# Fitting an antibody Fv to a transglycosylase SLT domain

Charged side chains give up favorable contacts with water when they enter an interface, so a binder has to offer them partners in return. The site studied here, on a transglycosylase SLT domain-containing protein from the Patescibacteria group, posed that problem with both signs of charge. Its largely helical surface mixed glutamates, arginines and lysines with isoleucines and tyrosines.

Target sequence: MSATILVESSGKPRAFNEKSRAAGLMQIRQIALEQVREAYPHERFSNNLFNPDNNIKVGVAYLTYLVEEYEIKNHDALAVSFSSGPIKGKRFSRKPTKNEYVHRIKKMIRLLTN

Starting Fv: VH: QVQLVQSGAEVKKPGESVKVSCKASGYSFLGYLIHWVRQAPGQGLEWMGWILPSDGETQYNEKFKGRVTITADKSTSTAYMELSSLRSEDTAVYYCARLLRLSSYWGQGTTVTVSS VL: DIQMTQSPSSLSASVGDRVTITCKASQNIGKYAAWYQQKPGKAPKLLISSFNRLQSGVPSRFSGSGSGTDFTLTISSLQPEDFATYFCQQNNIDYTTFGQGTKVEIK

A model of the two together, with the target as the first chain:
């Protein structure tokens, strides 16, 4: 449920901007692309993370992967996972702390989804 | 391709230490736990611990706490497991593995024989 | 800590037989059981994740079922290449635990 809500807000037309910071925000997606290809070998994910359709497909799959592999459902922990990897995101979900990076990610997400 | 290549077989005497290496390639080394699992002859798989290479955090099976040290070298993408104060019952094949719920990759194993 | 108990410890079966191996977790692990196959001199190979998710390249004669504490691996029609030792596993991200193994011998 929560992963689906996050996916819809991230995957909306504002995230489809092929020139946008959403593609820049998804640079961690090189490792995310690696992880979703390994977890979902029957899906096709291209190397072109600047293609909007592929970017959203990878992002959706990665959110699903974080829930399945790591049981990460908290929005802030998902943001930490995108920036610092899923192990650090999992630690954050267990012991939430003040995090300037999480604040900046939330602000960026608001700007991209306005 | 994900590969985990381990150092060669070791023969040790009781009381000595052994350090096994595990060189990783084909994936983003810093982003995944590396586990160590051993298997005594004719026995099952026994988890020893893991390391997160990015920051060196470890978790150990309590059975081995105090005798096992797991480390990683980011520059060579290599994890190490050192077992001290060896006993004959430590004779086993030692595996490094990248274990996830949805996938796993294992090294070829390193035989450590402890005999007097 | 979570313990995984397999049954039986060994079995003998003929090619074509249906083989069933069970695994009991000492506490509820949800759906997060896995099954491994190990052949002599080789590292374990993941067959099934998340109790019933077949890994790529694993024949469809392998299947998994169960949930919570009770899990089952089934080989619907045993083949000569299936003689091996099978392990169940839990992975709660903090640590992992394997069952003691089930040796499957052909003939």
């Amino acid at each position: 449920m929560s992963a689906t809500i996050l996916v819809e807000s991230s995957g909306k037309p504002r995230a489809f901007n092929e020139k946008s910071r959403a593609a820049g925000l998804m640079q961690i997606r090189q490792i995310a692309l690696e992880q979703v290809r390994e977890a979902y070998p029957h899906e096709r994910f291209s190397n072109n993370l600047f293609n909007p359709d592929n970017n959203i497909k990878v992002g959706v799959a990665y959110l699903t992967y974080l829930v399945e592999e790591y049981e990460i459902k908290n929005h802030d922990a998902l943001a930490v996972s995108f920036s610092s990897g899923p192990i650090k995101g999992k630690r954050f979900s267990r012991k939430p702390t003040k995090n300037e990076y999480v604040h900046r990610i939330k602000k960026m997400i608001r700007l991209l989804t306005n | 391709q994900v590969q985990l290549v381990q150092s060669g077989a070791e023969v040790k005497k009781p009381g000595e230490s052994v350090k096994v290496s595990c060189k990783a390639s084909g994936y983003s080394f810093l982003g995944y736990l590396i586990h160590w699992v051993r298997q005594a002859p004719g026995q099952g798989l026994e988890w020893m611990g893991w390391i997160l290479p990015s920051d060196g955090e470890t978790q150990y099976n309590e059975k081995f706490k105090g005798r096992v040290t797991i480390t990683a070298d980011k520059s060579t993408s290599t994890a190490y497991m050192e077992l001290s104060s060896l006993r004959s019952e430590d004779t086993a094949v030692y595996y490094c593995a990248r274990l996830l719920r949805l996938s796993s990759y294992w090294g070829q194993g390193t035989t450590v024989t402890v005999s007097s | 800590d979570i313990q995984m108990t397999q049954s039986p410890s060994s079995l003998s079966a003929s090619v074509g037989d249906r083989v069933t191996i069970t695994c009991k977790a000492s506490q509820n692990i949800g759906k997060y059981a896995a099954w491994y196959q190990q052949k002599p001199g080789k590292a374990p190979k993941l067959l099934i994740s998340s109790f019933n998710r077949l890994q790529s390249g694993v024949p469809s004669r392998f299947s998994g079922s169960g949930s919570g504490t009770d899990f089952t691996l089934t080989i619907s029609s045993l083949q000569p290449e299936d003689f091996a030792t099978y392990f169940c596993q839990q992975n709660n991200i903090d640590y992992t635990t394997f069952g003691q193994g089930t040796k499957v011998e052909i003939k």

All structures and binding effects described here were computed, not measured. Numbering runs sequentially along each chain. Binder residues are labelled VH or VL, and other residues belong to the target. Each mutant was made from, and compared with, the best design so far, called the working design.

## 1. VL R53T and VL I93K

VL R53T with VL I93K gave a large predicted loss. VL R53 had formed a salt bridge with target E68, hydrogen-bonded to the A39 backbone and lain against Y40, while VL I93 rested on Y70. The mutant could not be placed reliably. Threonine lacks arginine's reach and charge, and lysine brought charge to a nonpolar contact, so either may have contributed.

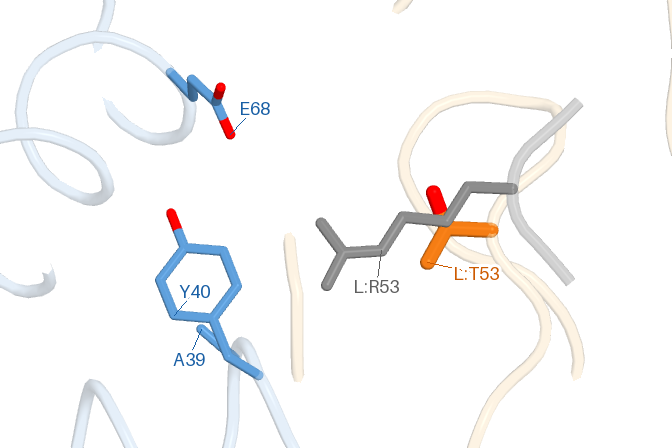
VL R53T near target A39, Y40 and E68, with the old side chain gray, the new one orange and target residues blue. Each close-up shows one of several predicted models, with close polar atoms joined by dashes; a bond that most other predictions lack is treated as absent in the text.

## 2. VH S28R, VL R53W and VL S56F

Combining VH S28R, VL R53W and VL S56F was predicted to weaken binding severely. VH S28 had touched target I31 and hydrogen-bonded to E34 through backbone and side chain, whereas VL S56 had no regular partner. No dependable complex emerged. Arginine may have been too bulky for the serine's place, and tryptophan could not reproduce the VL R53 salt bridge.

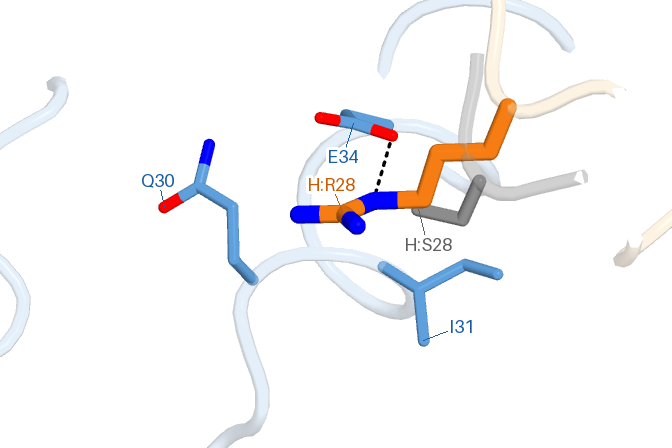
VH S28R beside target Q30, I31 and E34.

## 3. VH Y32F, VH L102V and VL Y32F

The replacements VH Y32F, VH L102V and VL Y32F were expected to hurt badly. VH Y32 had lain against target I31 and Q35 and hydrogen-bonded to E34. VH L102 had contacted Y65, E68 and E69, and VL Y32 had met E71. Removing hydroxyls near glutamates while shortening the leucine left the binding arrangement uncertain, with no single cause identifiable.

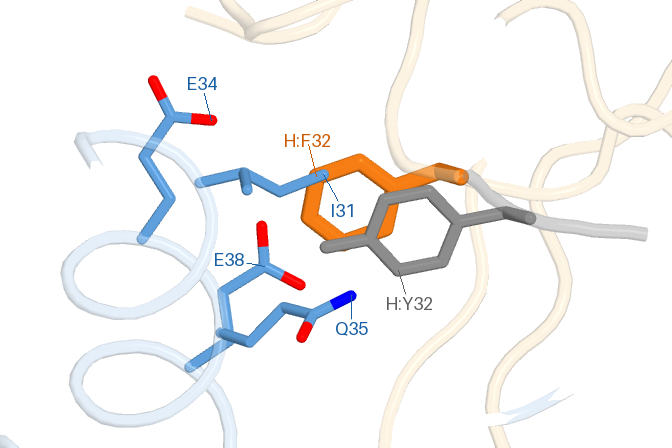
VH Y32F among target I31, E34, Q35 and E38.

## 4. VH Y32F and VL N92K

A large predicted loss also followed VH Y32F paired with VL N92K, and the model settled on no convincing complex. Phenylalanine lacked the hydroxyl that could bond to target E34. However, VL N92 had grazed target R94, so a lysine there might also have been repelled.

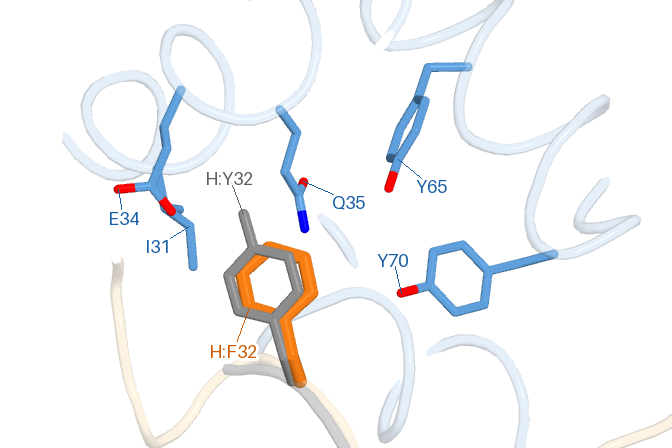
VH Y32F, overlaid on the earlier design's pose, with target I31, E34, Q35, Y65 and Y70.

## 5. VH D55Y, VH L100I and VH R101H

Together, VH D55Y, L100I and R101H were predicted to weaken binding greatly. VH D55 had paired with target R91, VH L100 had rested on E69, and VH R101 had bridged to E71 while its backbone bonded to E69. The mutant's position was unresolved. Giving up charge pairs on both the acidic and basic patches was a plausible cause.

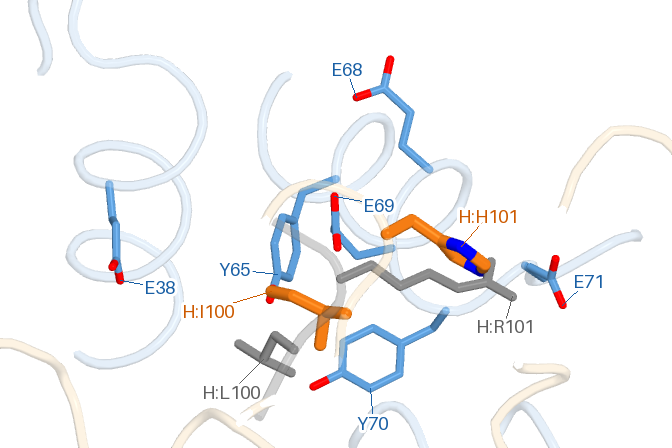
VH R101H and L100I near target Y65, E68, E69, Y70 and E71.

## 6. VH G31Y and VH E57D

With VH G31Y and E57D, predicted binding was essentially unchanged. Tyrosine lay against target I31, which glycine had only brushed, and the shorter aspartate kept the salt bridge to R91. VL I93 also reached K90. These additions may have been offset as VH S28 left I31, VH Y32 lost its bond to E34, and VH S103 eased off E38. The working design stayed as it was.

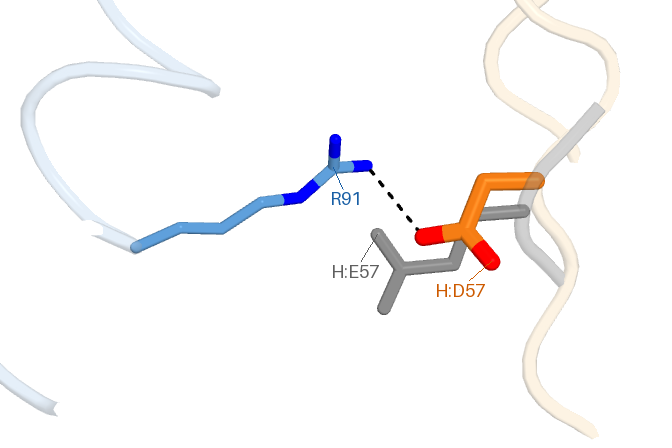
VH E57D beside target R91.

## 7. VH Y32M and VH L102Y

VH Y32M with L102Y brought a steep predicted loss and no trustworthy structure. Methionine offered neither the ring that had met target I31 and Q35 nor a hydroxyl for E34. Tyrosine, meanwhile, may have crowded the space that leucine had filled beside Y65 and E68.

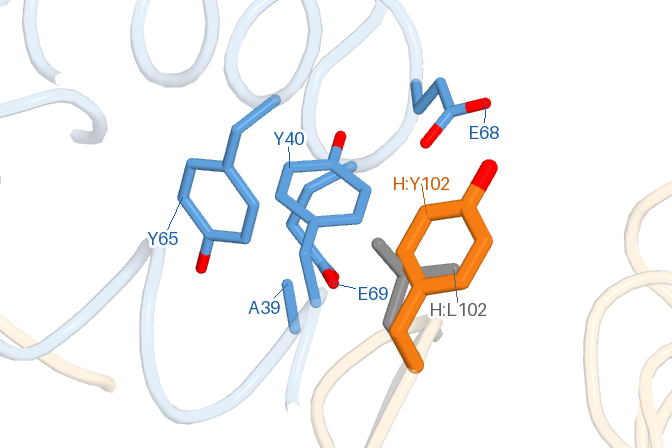
VH L102Y, overlaid on the earlier design's pose, with target Y40, Y65, E68 and E69.

## 8. VH Y27M and VH Y105H

Introducing VH Y27M and Y105H was expected to hurt considerably, and the Fv could not be positioned with confidence. The tyrosines had only skimmed target E34 and E38, respectively, so their contacts did not explain the result. They may have helped shape the binding loops.

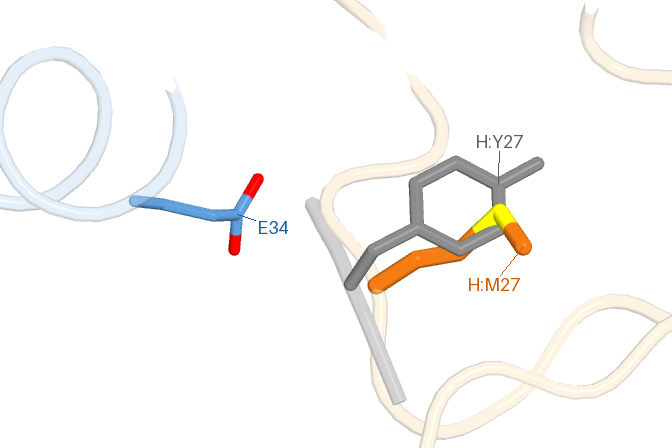
VH Y27M, overlaid on the earlier design's pose, near target E34.

## 9. VH Y27F, VH G31Y and VH L52W

The mutant carrying VH Y27F, G31Y and L52W showed a predicted gain. VH F27 remained marginal to target E34. VH Y31 covered I31 and bonded to Q35 through its backbone, while VH W52 extended the leucine's I87 contact to P86. The broader nonpolar surfaces may have outweighed the lost salt bridge between VH D55 and R91, although no replacement was isolated. This became the working design.

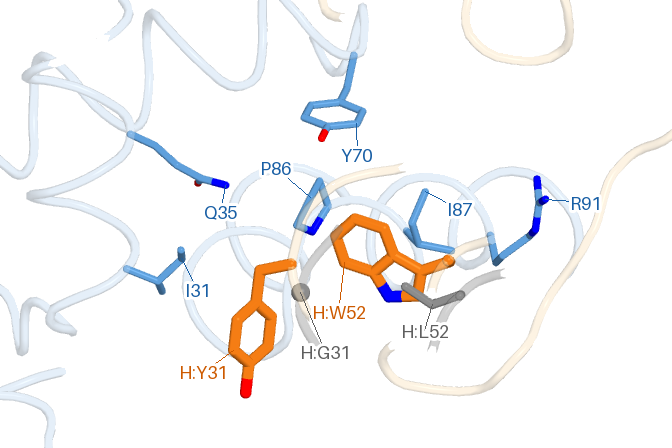
VH L52W and G31Y with target I31, Q35, P86, I87 and R91.

## 10. VH F27Y, VH Y31W and VL I93S

Binding was predicted to weaken sharply with VH F27Y, VH Y31W and VL I93S. No reliable complex was obtained. The first replacement restored a peripheral hydroxyl, and the second enlarged the ring against target I31. The third removed most of the nonpolar side chain that had met Y70 and K90, perhaps leaving a gap.

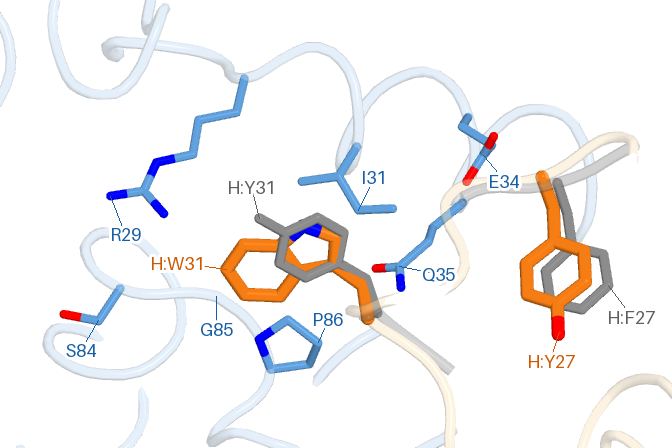
VH Y31W and F27Y near target R29, I31, E34, Q35 and G85.

## 11. VH S103T and VL I93F

VH S103T and VL I93F were expected to help. Threonine settled against target E38, which serine had been only brushing. Phenylalanine kept the contacts with Y70 and K90 and added I87, suggesting that both side chains filled their spaces better. VH W52 traded P86 for K88 and R91, and VH D55 regained its salt bridge, though VH Y31 lost its bond to Q35. Both replacements entered the working design.

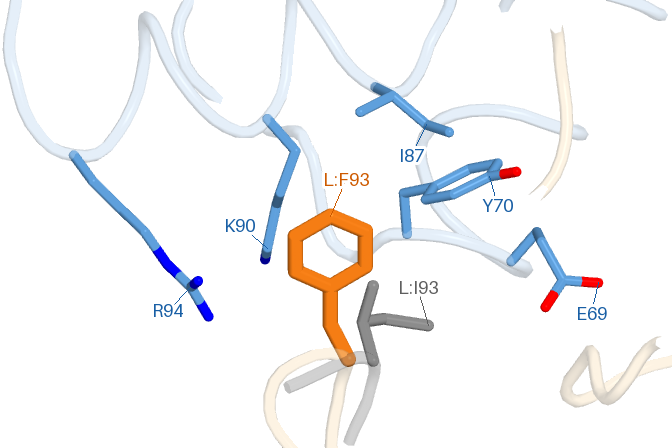
VL I93F among target E69, Y70, I87, K90 and R94.

## 12. VL Y32F and VL N92S

The pair VL Y32F and N92S produced a large predicted loss, leaving the complex poorly defined. VL Y32 had rested on target E71, and VL N92 had only grazed R94. Tyrosine's polar tip may have suited the acidic surroundings, but these modest contacts did not account for so large an effect.

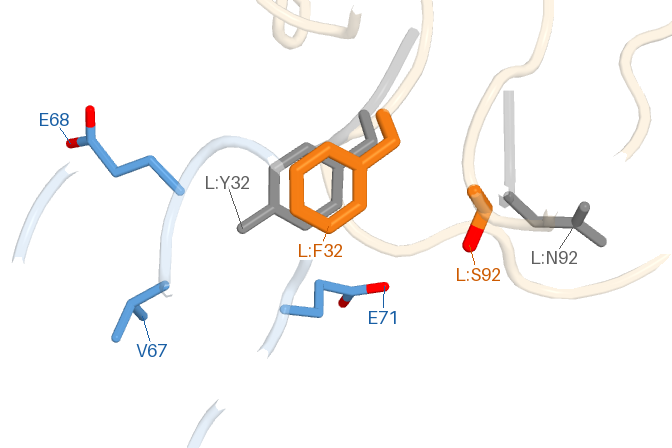
VL Y32F and N92S, overlaid on the earlier design's pose, with target V67, E68 and E71.

## 13. VH W52V and VH R101H

VH W52V with R101H was predicted to weaken binding. Valine still touched target I87 but no longer reached K88 or R91. Histidine kept the backbone bond to E69, while the salt bridge to E71 became a hydrogen bond. VH Y32 also lost its bond to E34. Reduced coverage and weaker charge pairing probably outweighed new contacts with Y40 and Y70.

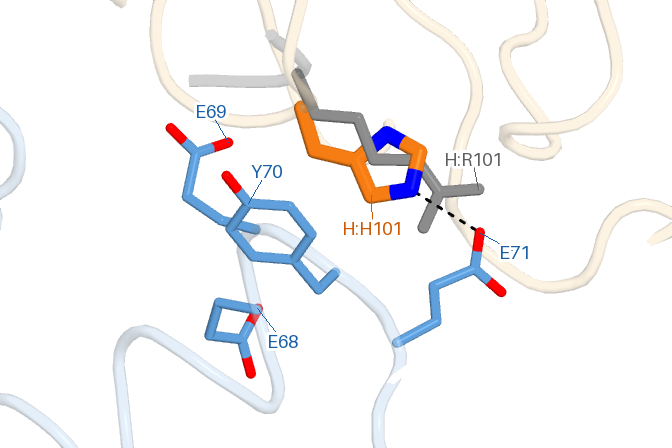
VH R101H beside target E68, E69, Y70 and E71.

## 14. VH S28D, VL Y32H and VL F93D

A heavy predicted loss came with VH S28D, VL Y32H and VL F93D, and the mutant's placement was uncertain. Aspartate at VH 28 risked repelling target E34, the serine's hydrogen-bond partner. Histidine altered the ring against E71, and aspartate at VL 93 put a charge where phenylalanine had covered Y70, I87 and K90.

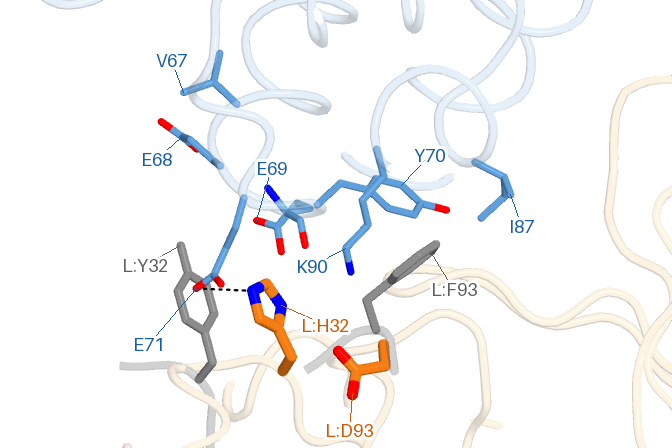
VL F93D and Y32H with target E68, Y70, E71, I87 and K90.

## 15. VH S54D and VL S56I

VH S54D and VL S56I were predicted to strengthen binding. Neither serine had a consistent target partner. The isoleucine now lay against target P41 and H42, and the aspartate came just within reach of K88. Added nonpolar contact, favorable charge or both could explain the result. The working design took on both replacements.

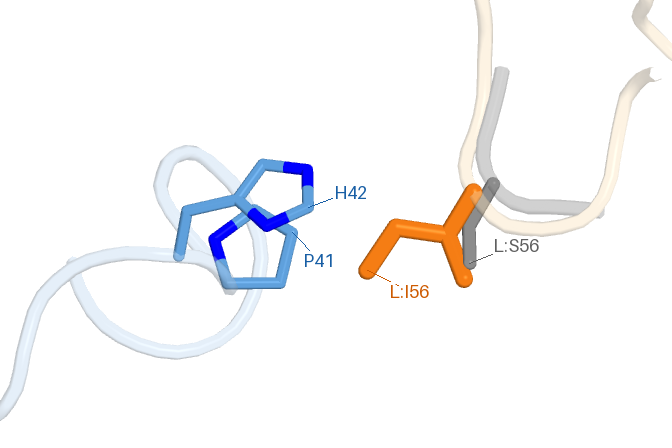
VL S56I beside target P41 and H42.

## 16. VH F27Y and VL F93M

Making VH F27Y and VL F93M was expected to hurt greatly. VH Y27 lost even the faint contact with target E34. Methionine kept Y70 and picked up E69, but gave up I87, K90 and R94, suggesting that a flexible chain could not stand in for the broad ring. VH L102 also left Y65, and VL Y32 left E71.

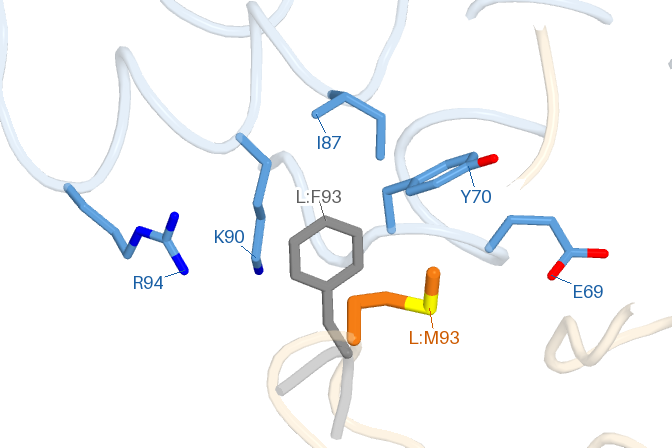
VL F93M among target E69, Y70, I87, K90 and R94.

## 17. VH D55E, VH E57D and VL N52G

VH D55E, VH E57D and VL N52G yielded a predicted gain and were carried forward. VH E55 lost the salt bridge to target R91, only skimming it and K88, while VH D57 kept its own bridge and sat more closely against R91. VL 52 had no steady partner before or after, but neighboring VL F51 now met E68, perhaps because glycine let the loop adjust. Hydrogen bonds to E38 and A39 and the contact with H42 disappeared, so the contacts explained the outcome only partly.

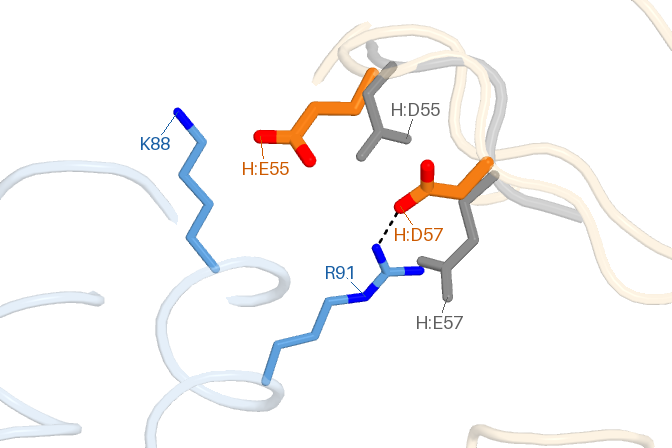
VH D55E and E57D near target K88 and R91.

## What this target wants from a binder

The best design was the mutant from trial 17, a large predicted gain over the start. It carried VH Y27F, G31Y, L52W, S54D, D55E, E57D and S103T, plus VL N52G, S56I and I93F.

Final Fv: VH: QVQLVQSGAEVKKPGESVKVSCKASGFSFLYYLIHWVRQAPGQGLEWMGWIWPDEGDTQYNEKFKGRVTITADKSTSTAYMELSSLRSEDTAVYYCARLLRLTSYWGQGTTVTVSS VL: DIQMTQSPSSLSASVGDRVTITCKASQNIGKYAAWYQQKPGKAPKLLISSFGRLQIGVPSRFSGSGSGTDFTLTISSLQPEDFATYFCQQNNFDYTTFGQGTKVEIK

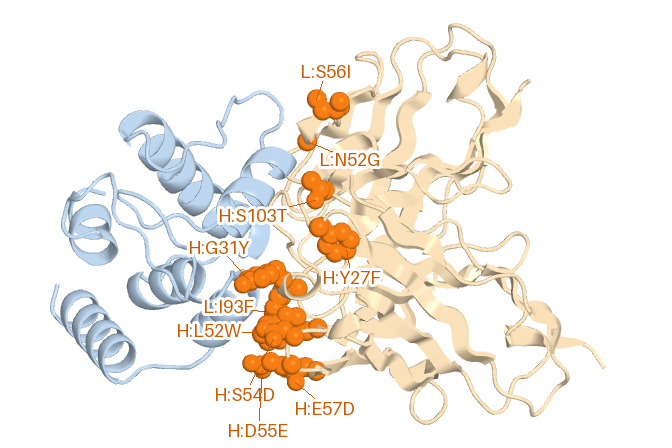
The final complex, with the target pale blue, the binder pale orange and side chains that differ from the start shown as orange spheres.

The predictions favored matched charges. Arginines at VH 98, VH 101 and VL 53 paired with target E38, E71 and E68, respectively, while aspartates at VH 57 and VL 94 paired with R91 and R94. VH S28 and Y32 supplied hydrogen bonds to E34, and the backbones of VH R101 and L102 bonded to E69.

They also favored broad rings over nonpolar surface: VH Y31 and Y32 on target I31, VH W52 on I87, and VL F93 across Y70, I87 and K90. Aliphatic side chains completed the fit, with VH L33 on I87, VH L100 and L102 on E69, VH T103 on E38, and VL I56 on P41.

Because replacements always came in groups, the warnings apply to combinations. The predictions disfavored mutants that removed the arginine at VH 101 or VL 53, replaced either chain's Y32, changed VH S28 or L102, shrank VH W52, or put a polar or flexible side chain at VL 93.